Side-chain substitutions in a minibinder for YbeY

The target was YbeY from Balneolaceae, a bacterial endoribonuclease involved in ribosomal RNA maturation. The binding site comprised a β-sheet face, the exposed edge of one strand, and neighboring helices and loops.

Target sequence: MAESEANIELFNQTDQSLPLSPSACHVILSAIMRHENCSFDFVEVVYVDEEEIVRVNREYLERAYVTDIISFRYDEESGEKEGIQGTLFCCAPRISEQAEEFDEPEKKEFQRILIHGLLHLVGYDDQSEEEKQKMRSRENFYLEHIV

Starting binder, 64 residues: MRKTLLLFARDESELEALIAELREADPDIRVRRVGPHVFYVYDADGNLIARIWLIDEKSRFKTR

In silico complex, binder last:
């Protein structure tokens, strides 16, 4: 069983400090690999501001609104749960705003959004109410067992 | 202050065009493929000047 090859890279393209470290991101990724029985070859997490997230959203969805995260999985056709490769674009100021709106610690909301994006790469969806409930349940599981 | 460019390509042709444009502006750039769909562009001094994402029809896109 391969356990040492996962890479998660964190890039901050904002003027905002992030309440997550690269080591925290690796811990989260390792937990997801273990509990979802999957592997990641390459994952990039890019924190951007509102202007940049709107530009990405417009470029690929022809929409011009601020969202907290956009996820791309590149190799969907091969090994559905092995060799996952993707990029997460996370809007740091929006996530900070959400933490305040939800009356949650900022670090916890950043962790939740990262977990949410990684679970999308694994194959979870959140379009239906049932899917949203399952996604939230898995997010809570990782928040409770990693923090 | 220098900003790193965030660039997007929908296919290899657009990727090659973006790189060519950057090379026209600075012939000494170096391009490094850091993931299957992710390219970093450095100047001669080693500064990261651009990140390019190749996001094509095979990519699954999710937004919240």
């Amino acid at each position: 069983m391969a356990e040492s090859e996962a890479n998660i890279e964190l890039f901050n393209q904002t003027d905002q400090s992030l309440p997550l470290s690269p080591s925290a991101c690796h811990v989260i990724l390792s937990a997801i690999m273990r509990h979802e029985n999957c592997s990641f070859d390459f994952v990039e997490v890019v924190y951007v501001d509102e202007e940049e997230i709107v530009r990405v959203n417009r470029e690929y969805l022809e929409r011009a609104y601020v969202t907290d995260i956009i996820s791309f999985r590149y190799d969907e056709e091969s090994g559905e749960k092995e060799g996952i490769q993707g990029t997460l674009f996370c809007c740091a100021p929006r996530i900070s705003e959400q933490a305040e709106e939800f009356d949650e610690p900022e670090k916890k909301e950043f962790q939740r959004i990262l977990i949410h994006g990684l679970l999308h790469l694994v194959g979870y969806d959140d379009q239906s109410e049932e899917e949203k409930q399952k996604m939230r349940s898995r997010e809570n599981f990782y928040l409770e067992h990693i923090v | 202050m220098r900003k790193t460019l965030l660039l997007f390509a929908r296919d290899e042709s657009e990727l090659e065009a973006l790189i060519a444009e950057l090379r026209e502006a600075d012939p000494d750039i170096r391009v490094r493929r850091v993931g299957p769909h992710v390219f970093y562009v450095y100047d001669a001094d080693g500064n990261l000047i651009a990140r390019i994402w190749l996001i094509d029809e095979k990519s699954r896109f999710k937004t919240r």

The binder's last strand, residues 59 to 63, paired with the target's edge strand around Ser71 and Arg73. Each mutant was compared with the baseline, the best design up to that point. All structures and binding effects were computed, and none was tested experimentally.

1. With Phe8 to Lys, Ser59 to Asn and Phe61 to Tyr, the target was predicted to be bound less well than by the baseline. The mutant could not be placed reliably. Phe8, in the binder's first strand, had rested against target Val56, Tyr60 and Phe89, a nonpolar patch probably ill suited to lysine.

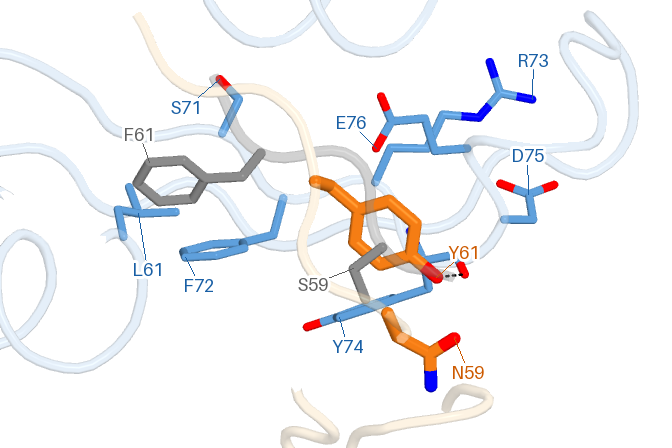
Phe61 to Tyr and Ser59 to Asn near target Leu61, Phe72 and Tyr74, with old side chains gray, new ones orange and target residues blue. Throughout, dashed lines are the polar contacts of just the one model drawn; the discussion ignores those that don't recur across predictions.

2. Predicted binding by the mutant carrying Pro36 to Arg, Ile55 to Leu and Arg60 to Thr resembled that of the baseline, which was retained. Leu55 met the same target aromatics as isoleucine, and Thr60 preserved backbone pairing with target Arg73. Arg36 only grazed target Asp75.

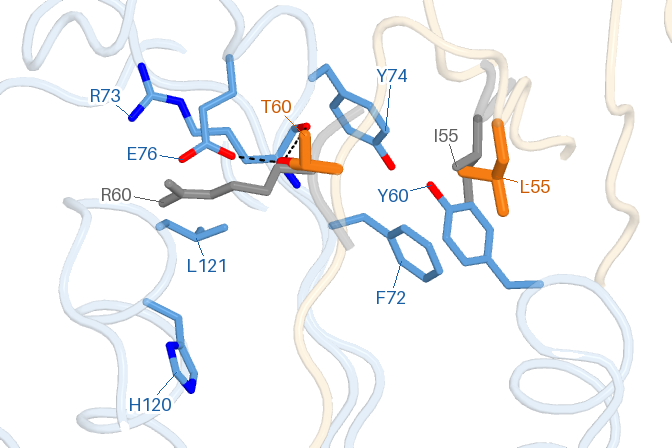
Arg60 to Thr and Ile55 to Leu near target Tyr60, Phe72, Arg73 and Glu76.

3. Pro36 to Asp, His37 to Ala and Ile55 to Leu, all in loops, gave a mutant predicted to be about level with the baseline, which stayed. Asp36 hydrogen-bonded to target Gln85, and Ala37 still touched target Tyr74, although Leu55 did not.

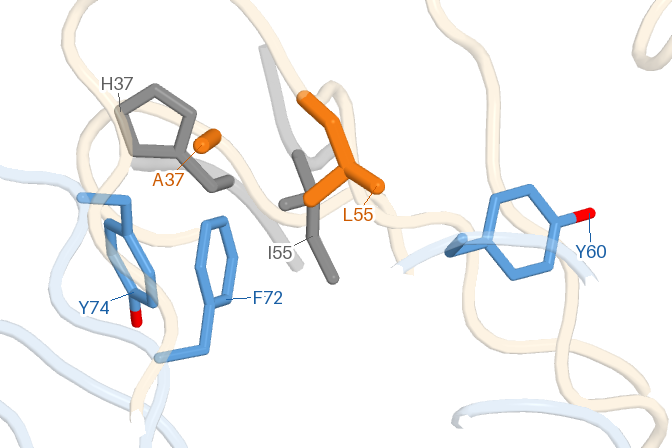
Ile55 to Leu and His37 to Ala near target Tyr60, Phe72 and Tyr74.

4. The computed effect of Arg10 to His and Lys62 to Tyr was to strengthen binding, and this mutant became the baseline. Tyr62 gave up lysine's salt bridge to target Asp125 but lay against target Ser71 and His120, suggesting that a ring suited this spot better than a charge. His10 traded a hydrogen bond to target Glu59 for packing and may also have contributed.

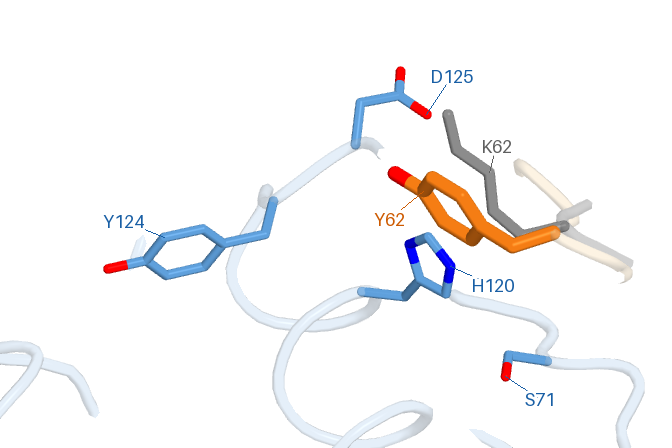
Lys62 to Tyr near target Ser71, His120 and Asp125.

5. Introducing Pro36 to Arg, Phe61 to Ala and Thr63 to Ile raised predicted affinity, and all three were carried forward. Arg36 formed a salt bridge with target Asp75. Ala61 retained contact with target Phe72, while the more hydrophobic Ile63 extended threonine's contact with target Leu61 to target Arg63, Thr67 and Ile70, perhaps compensating for the lost ring.

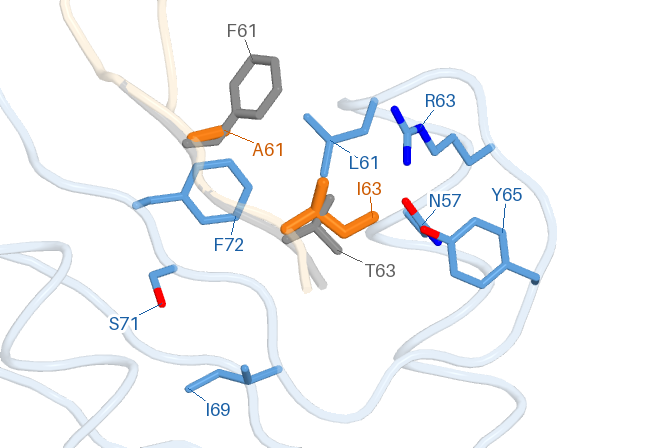
Thr63 to Ile and Phe61 to Ala near target Leu61, Arg63 and Phe72.

6. After Ala9 to Asn, Ala61 to Leu and Tyr62 to Glu, the target was expected to be bound far more weakly, and no dependable arrangement emerged. Replacing the ring beside target His120 with an acid near target Asp125 was one plausible cause.

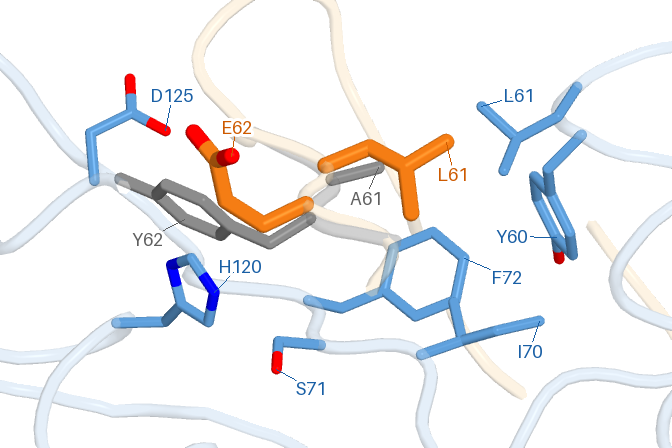
Tyr62 to Glu and Ala61 to Leu near target Phe72, His120 and Asp125.

7. Modeled binding with Thr4 to Val, Ala61 to Pro and Tyr62 to Lys trailed the baseline by a wide margin. Binder residues 58 and 60 lost backbone hydrogen bonds to target Asp75, Glu76 and Arg73. Proline fits β-strands poorly and may have disturbed the pairing, while Lys62 lacked tyrosine's packing against target Ser71.

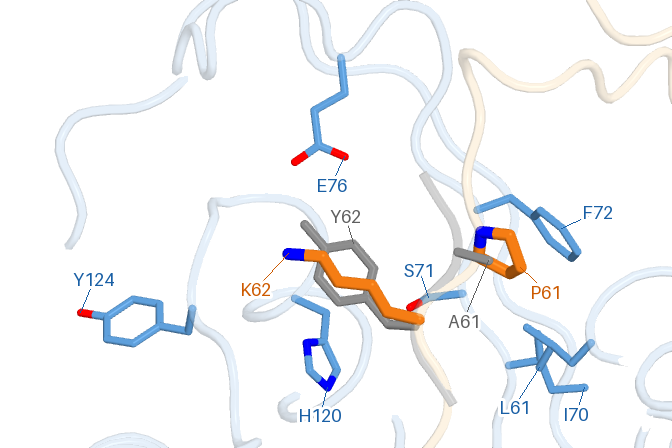
Tyr62 to Lys and Ala61 to Pro near target Ser71, Phe72 and His120.

8. Ser59 to Val with Arg64 to Asn was predicted to bind more tightly and became the baseline. Valine, a good strand former, added target Phe72 to serine's contact with target Tyr74. At the C-terminus, Asn64 hydrogen-bonded to target Asp68 and His116. It surrendered a salt bridge with Asp68 but removed a positive charge near target Arg136, possibly relieving repulsion.

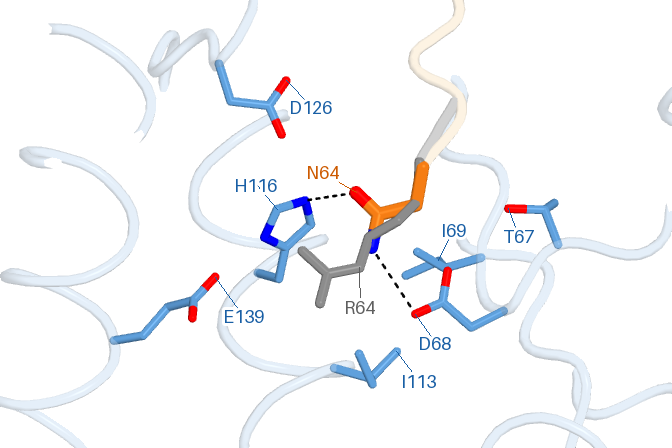
Arg64 to Asn near target Asp68, Ile69 and His116.

9. Together, Phe8 to Tyr, Trp53 to Tyr and Ile55 to Leu strengthened predicted binding and were adopted. The Tyr8 hydroxyl could reach target Glu52, adding a hydrogen bond, while its ring stayed against target Arg55, Val56 and Phe89. On the sheet face, Tyr53 kept tryptophan's hydrogen bond to target Glu44 and its packing with target Thr87 and Phe89. Leu55 preserved isoleucine's contacts.

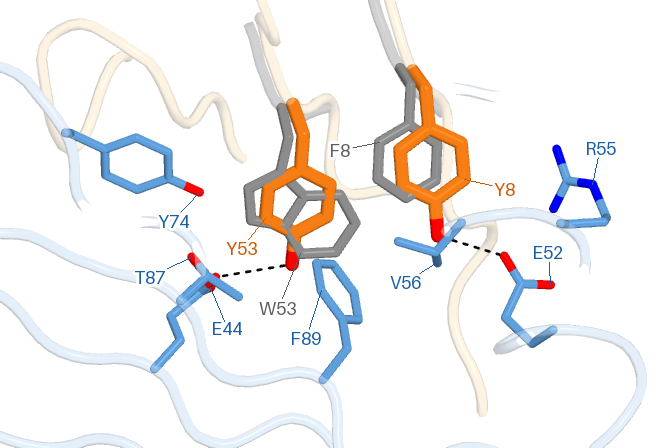
Trp53 to Tyr and Phe8 to Tyr near target Glu44, Glu52 and Phe89.

10. Introducing His10 to Asp and Asn64 to Tyr lowered predicted affinity. His10 had hydrogen-bonded to target Glu59, whereas Asp10, perhaps repelled, found no stable partner. Tyr64 reached target Ile113 but forfeited the hydrogen bonds to target Asp68 and His116.

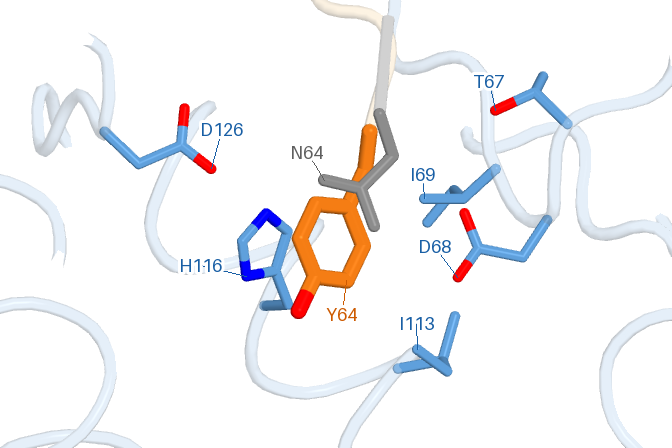
Asn64 to Tyr near target Asp68, Ile113 and His116.

11. Following Gly35 to Leu, Tyr62 to Arg and Asn64 to Met, the target was predicted to be held much less tightly. Arg62 exchanged ring packing for a salt bridge with target Asp125, and Met64 lacked asparagine's side-chain hydrogen bonds. Leu35 gained contact with target Phe42 and Tyr74, but the adjoining binder loop lost its polar links to target Asp75.

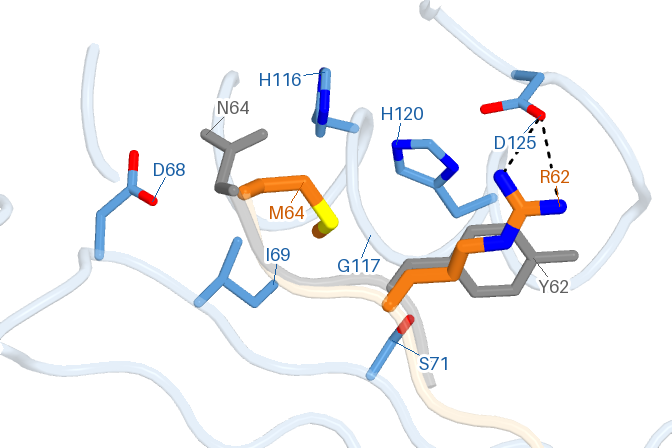
Asn64 to Met and Tyr62 to Arg near target Asp68, His116, His120 and Asp125.

12. Computed binding with Arg51 to Tyr, Ala61 to Asp and Tyr62 to Ala fell far short of the baseline, and the binder shifted on the target. Asp61 left target Tyr60 and Phe72 for a salt bridge with target Arg63, and Ala62 lost both target His120 and backbone pairing with target Ser71. The last strand had apparently lost its anchorage. Tyr51 also lacked arginine's contact with target Phe11.

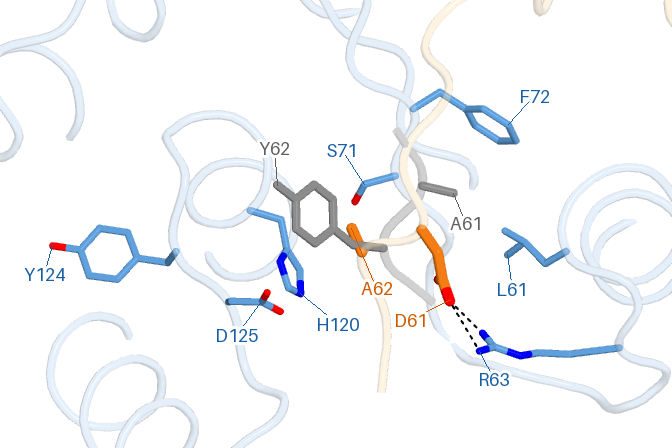
Tyr62 to Ala and Ala61 to Asp near target Arg63, Phe72 and His120.

13. Leu6 to Ala with Tyr53 to Gln gave a far looser predicted complex. Alanine lost leucine's packing against target Gln13 and Glu52. Gln53 still touched target Phe89 and hydrogen-bonded to target Tyr74, but left target Glu44 and Thr87. Both substitutions probably left the interface less well filled.

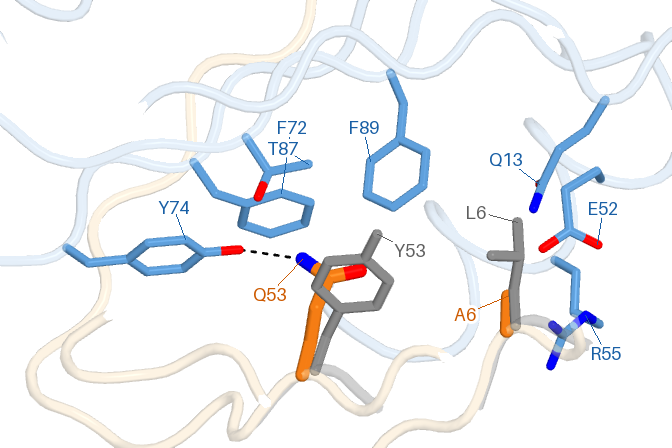
Tyr53 to Gln and Leu6 to Ala near target Gln13, Glu52, Thr87 and Phe89.

14. The modeled effect of Leu6 to Ala, Tyr53 to Leu and Tyr62 to Glu was to weaken binding greatly. Leu53 packed against target Thr87 and Phe89 but could not hydrogen-bond to target Glu44, and Glu62 placed a like charge beside target Asp125. Ala6 again made little contact, so its cost could not be separated from that of the changes at 53.

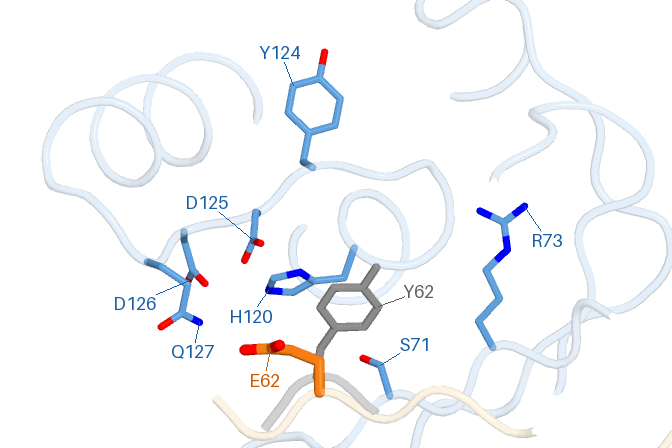
Tyr62 to Glu near target Ser71, His120 and Asp125.

15. Introducing Tyr8 to Phe and Val59 to Asp lowered predicted affinity sharply. Phe8 lost the hydrogen bond to target Glu52 and the contacts with target Arg55 and Phe89. Asp59 lost target Phe72 and brought a charge against target Tyr74. Because earlier baselines had tolerated Phe8, the aspartate was the likelier cause, though it was not tested alone.

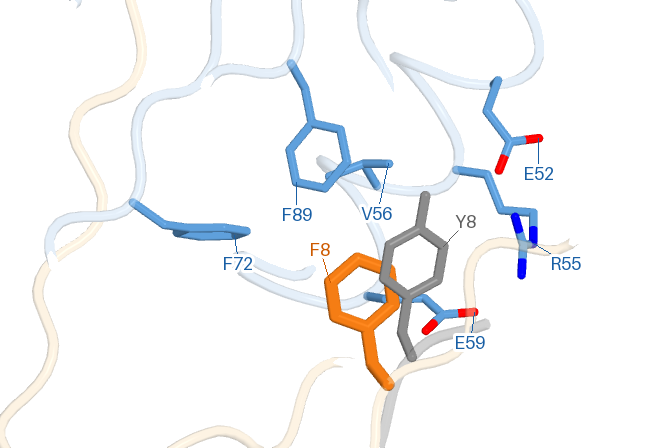
Tyr8 to Phe near target Glu52, Arg55, Val56 and Phe89.

16. After Met1 to Tyr, Lys58 to Gly and Arg60 to His, the target was expected to be bound about as well as by the baseline, which stood. Tyr1 gained contact with target Phe11, while His60 lost salt bridges to target Glu76 and Asp125. Backbone pairing survived at binder positions 58 and 60, and seemingly mattered more than their side chains.

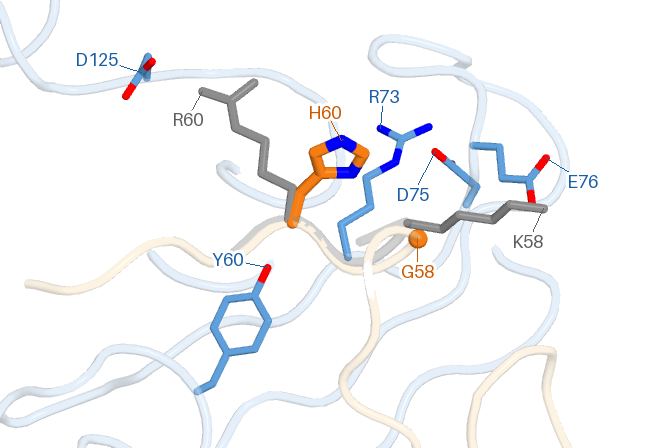
Arg60 to His and Lys58 to Gly near target Arg73, Asp75, Glu76 and Asp125.

17. Predicted binding with Arg51 to His and Ala61 to His was comparable to that of the baseline, so neither was kept. His51 stayed against target Phe11 and traded a hydrogen bond to target Gln13 for one to target Glu44. His61 met target Tyr60 and Phe72 as alanine had, suggesting that this position had room for a ring.

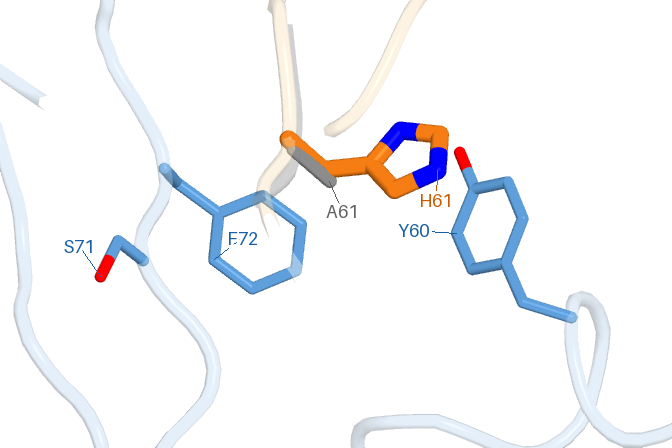
Ala61 to His near target Tyr60, Ser71 and Phe72.

The best design was mutant 9, which accumulated the substitutions of mutants 4, 5, 8 and 9. It was predicted to bind far better than the starting binder, with a confidently modeled interface.

Final binder: MRKTLLLYAHDESELEALIAELREADPDIRVRRVGRHVFYVYDADGNLIARIYLLDEKVRAYIN

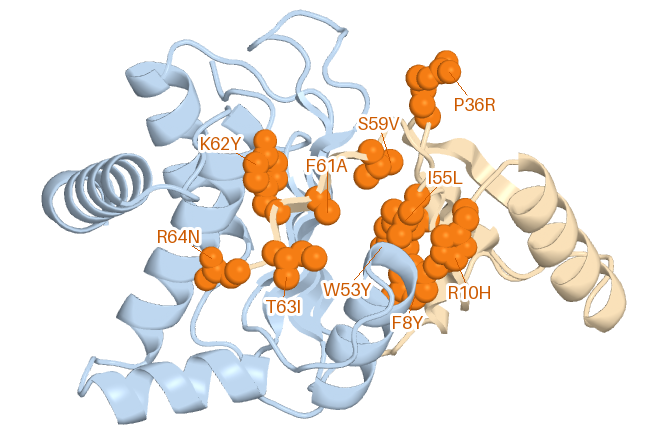
The final complex, with the target pale blue, the binder pale orange and side chains that differ from the start as orange spheres.

Because substitutions were made in groups, individual preferences remained inferences. The predictions favored a binder strand paired along target Ile69, Ser71 and Arg73, bearing Val59 against target Phe72 and Tyr74, Tyr62 against target His120, and Ile63 against target Leu61 and Ile70. Binder position 61 accommodated alanine or histidine, and Asn64 supplied compact hydrogen bonding to target Asp68 and His116. Elsewhere, the models favored leucine at binder position 6 and hydrogen-bonding aromatics at 8 and 53, covering target Phe89 while engaging target Glu52 and Glu44. Binder positions 55, 58 and 60 tolerated the changes tried.

The predictions argued against proline in the paired strand, acids at binder positions 10, 59, 61 and 62, and giving up the rings at 8, 53 or 62. At this site, they generally favored backbone pairing and close packing over additional salt bridges.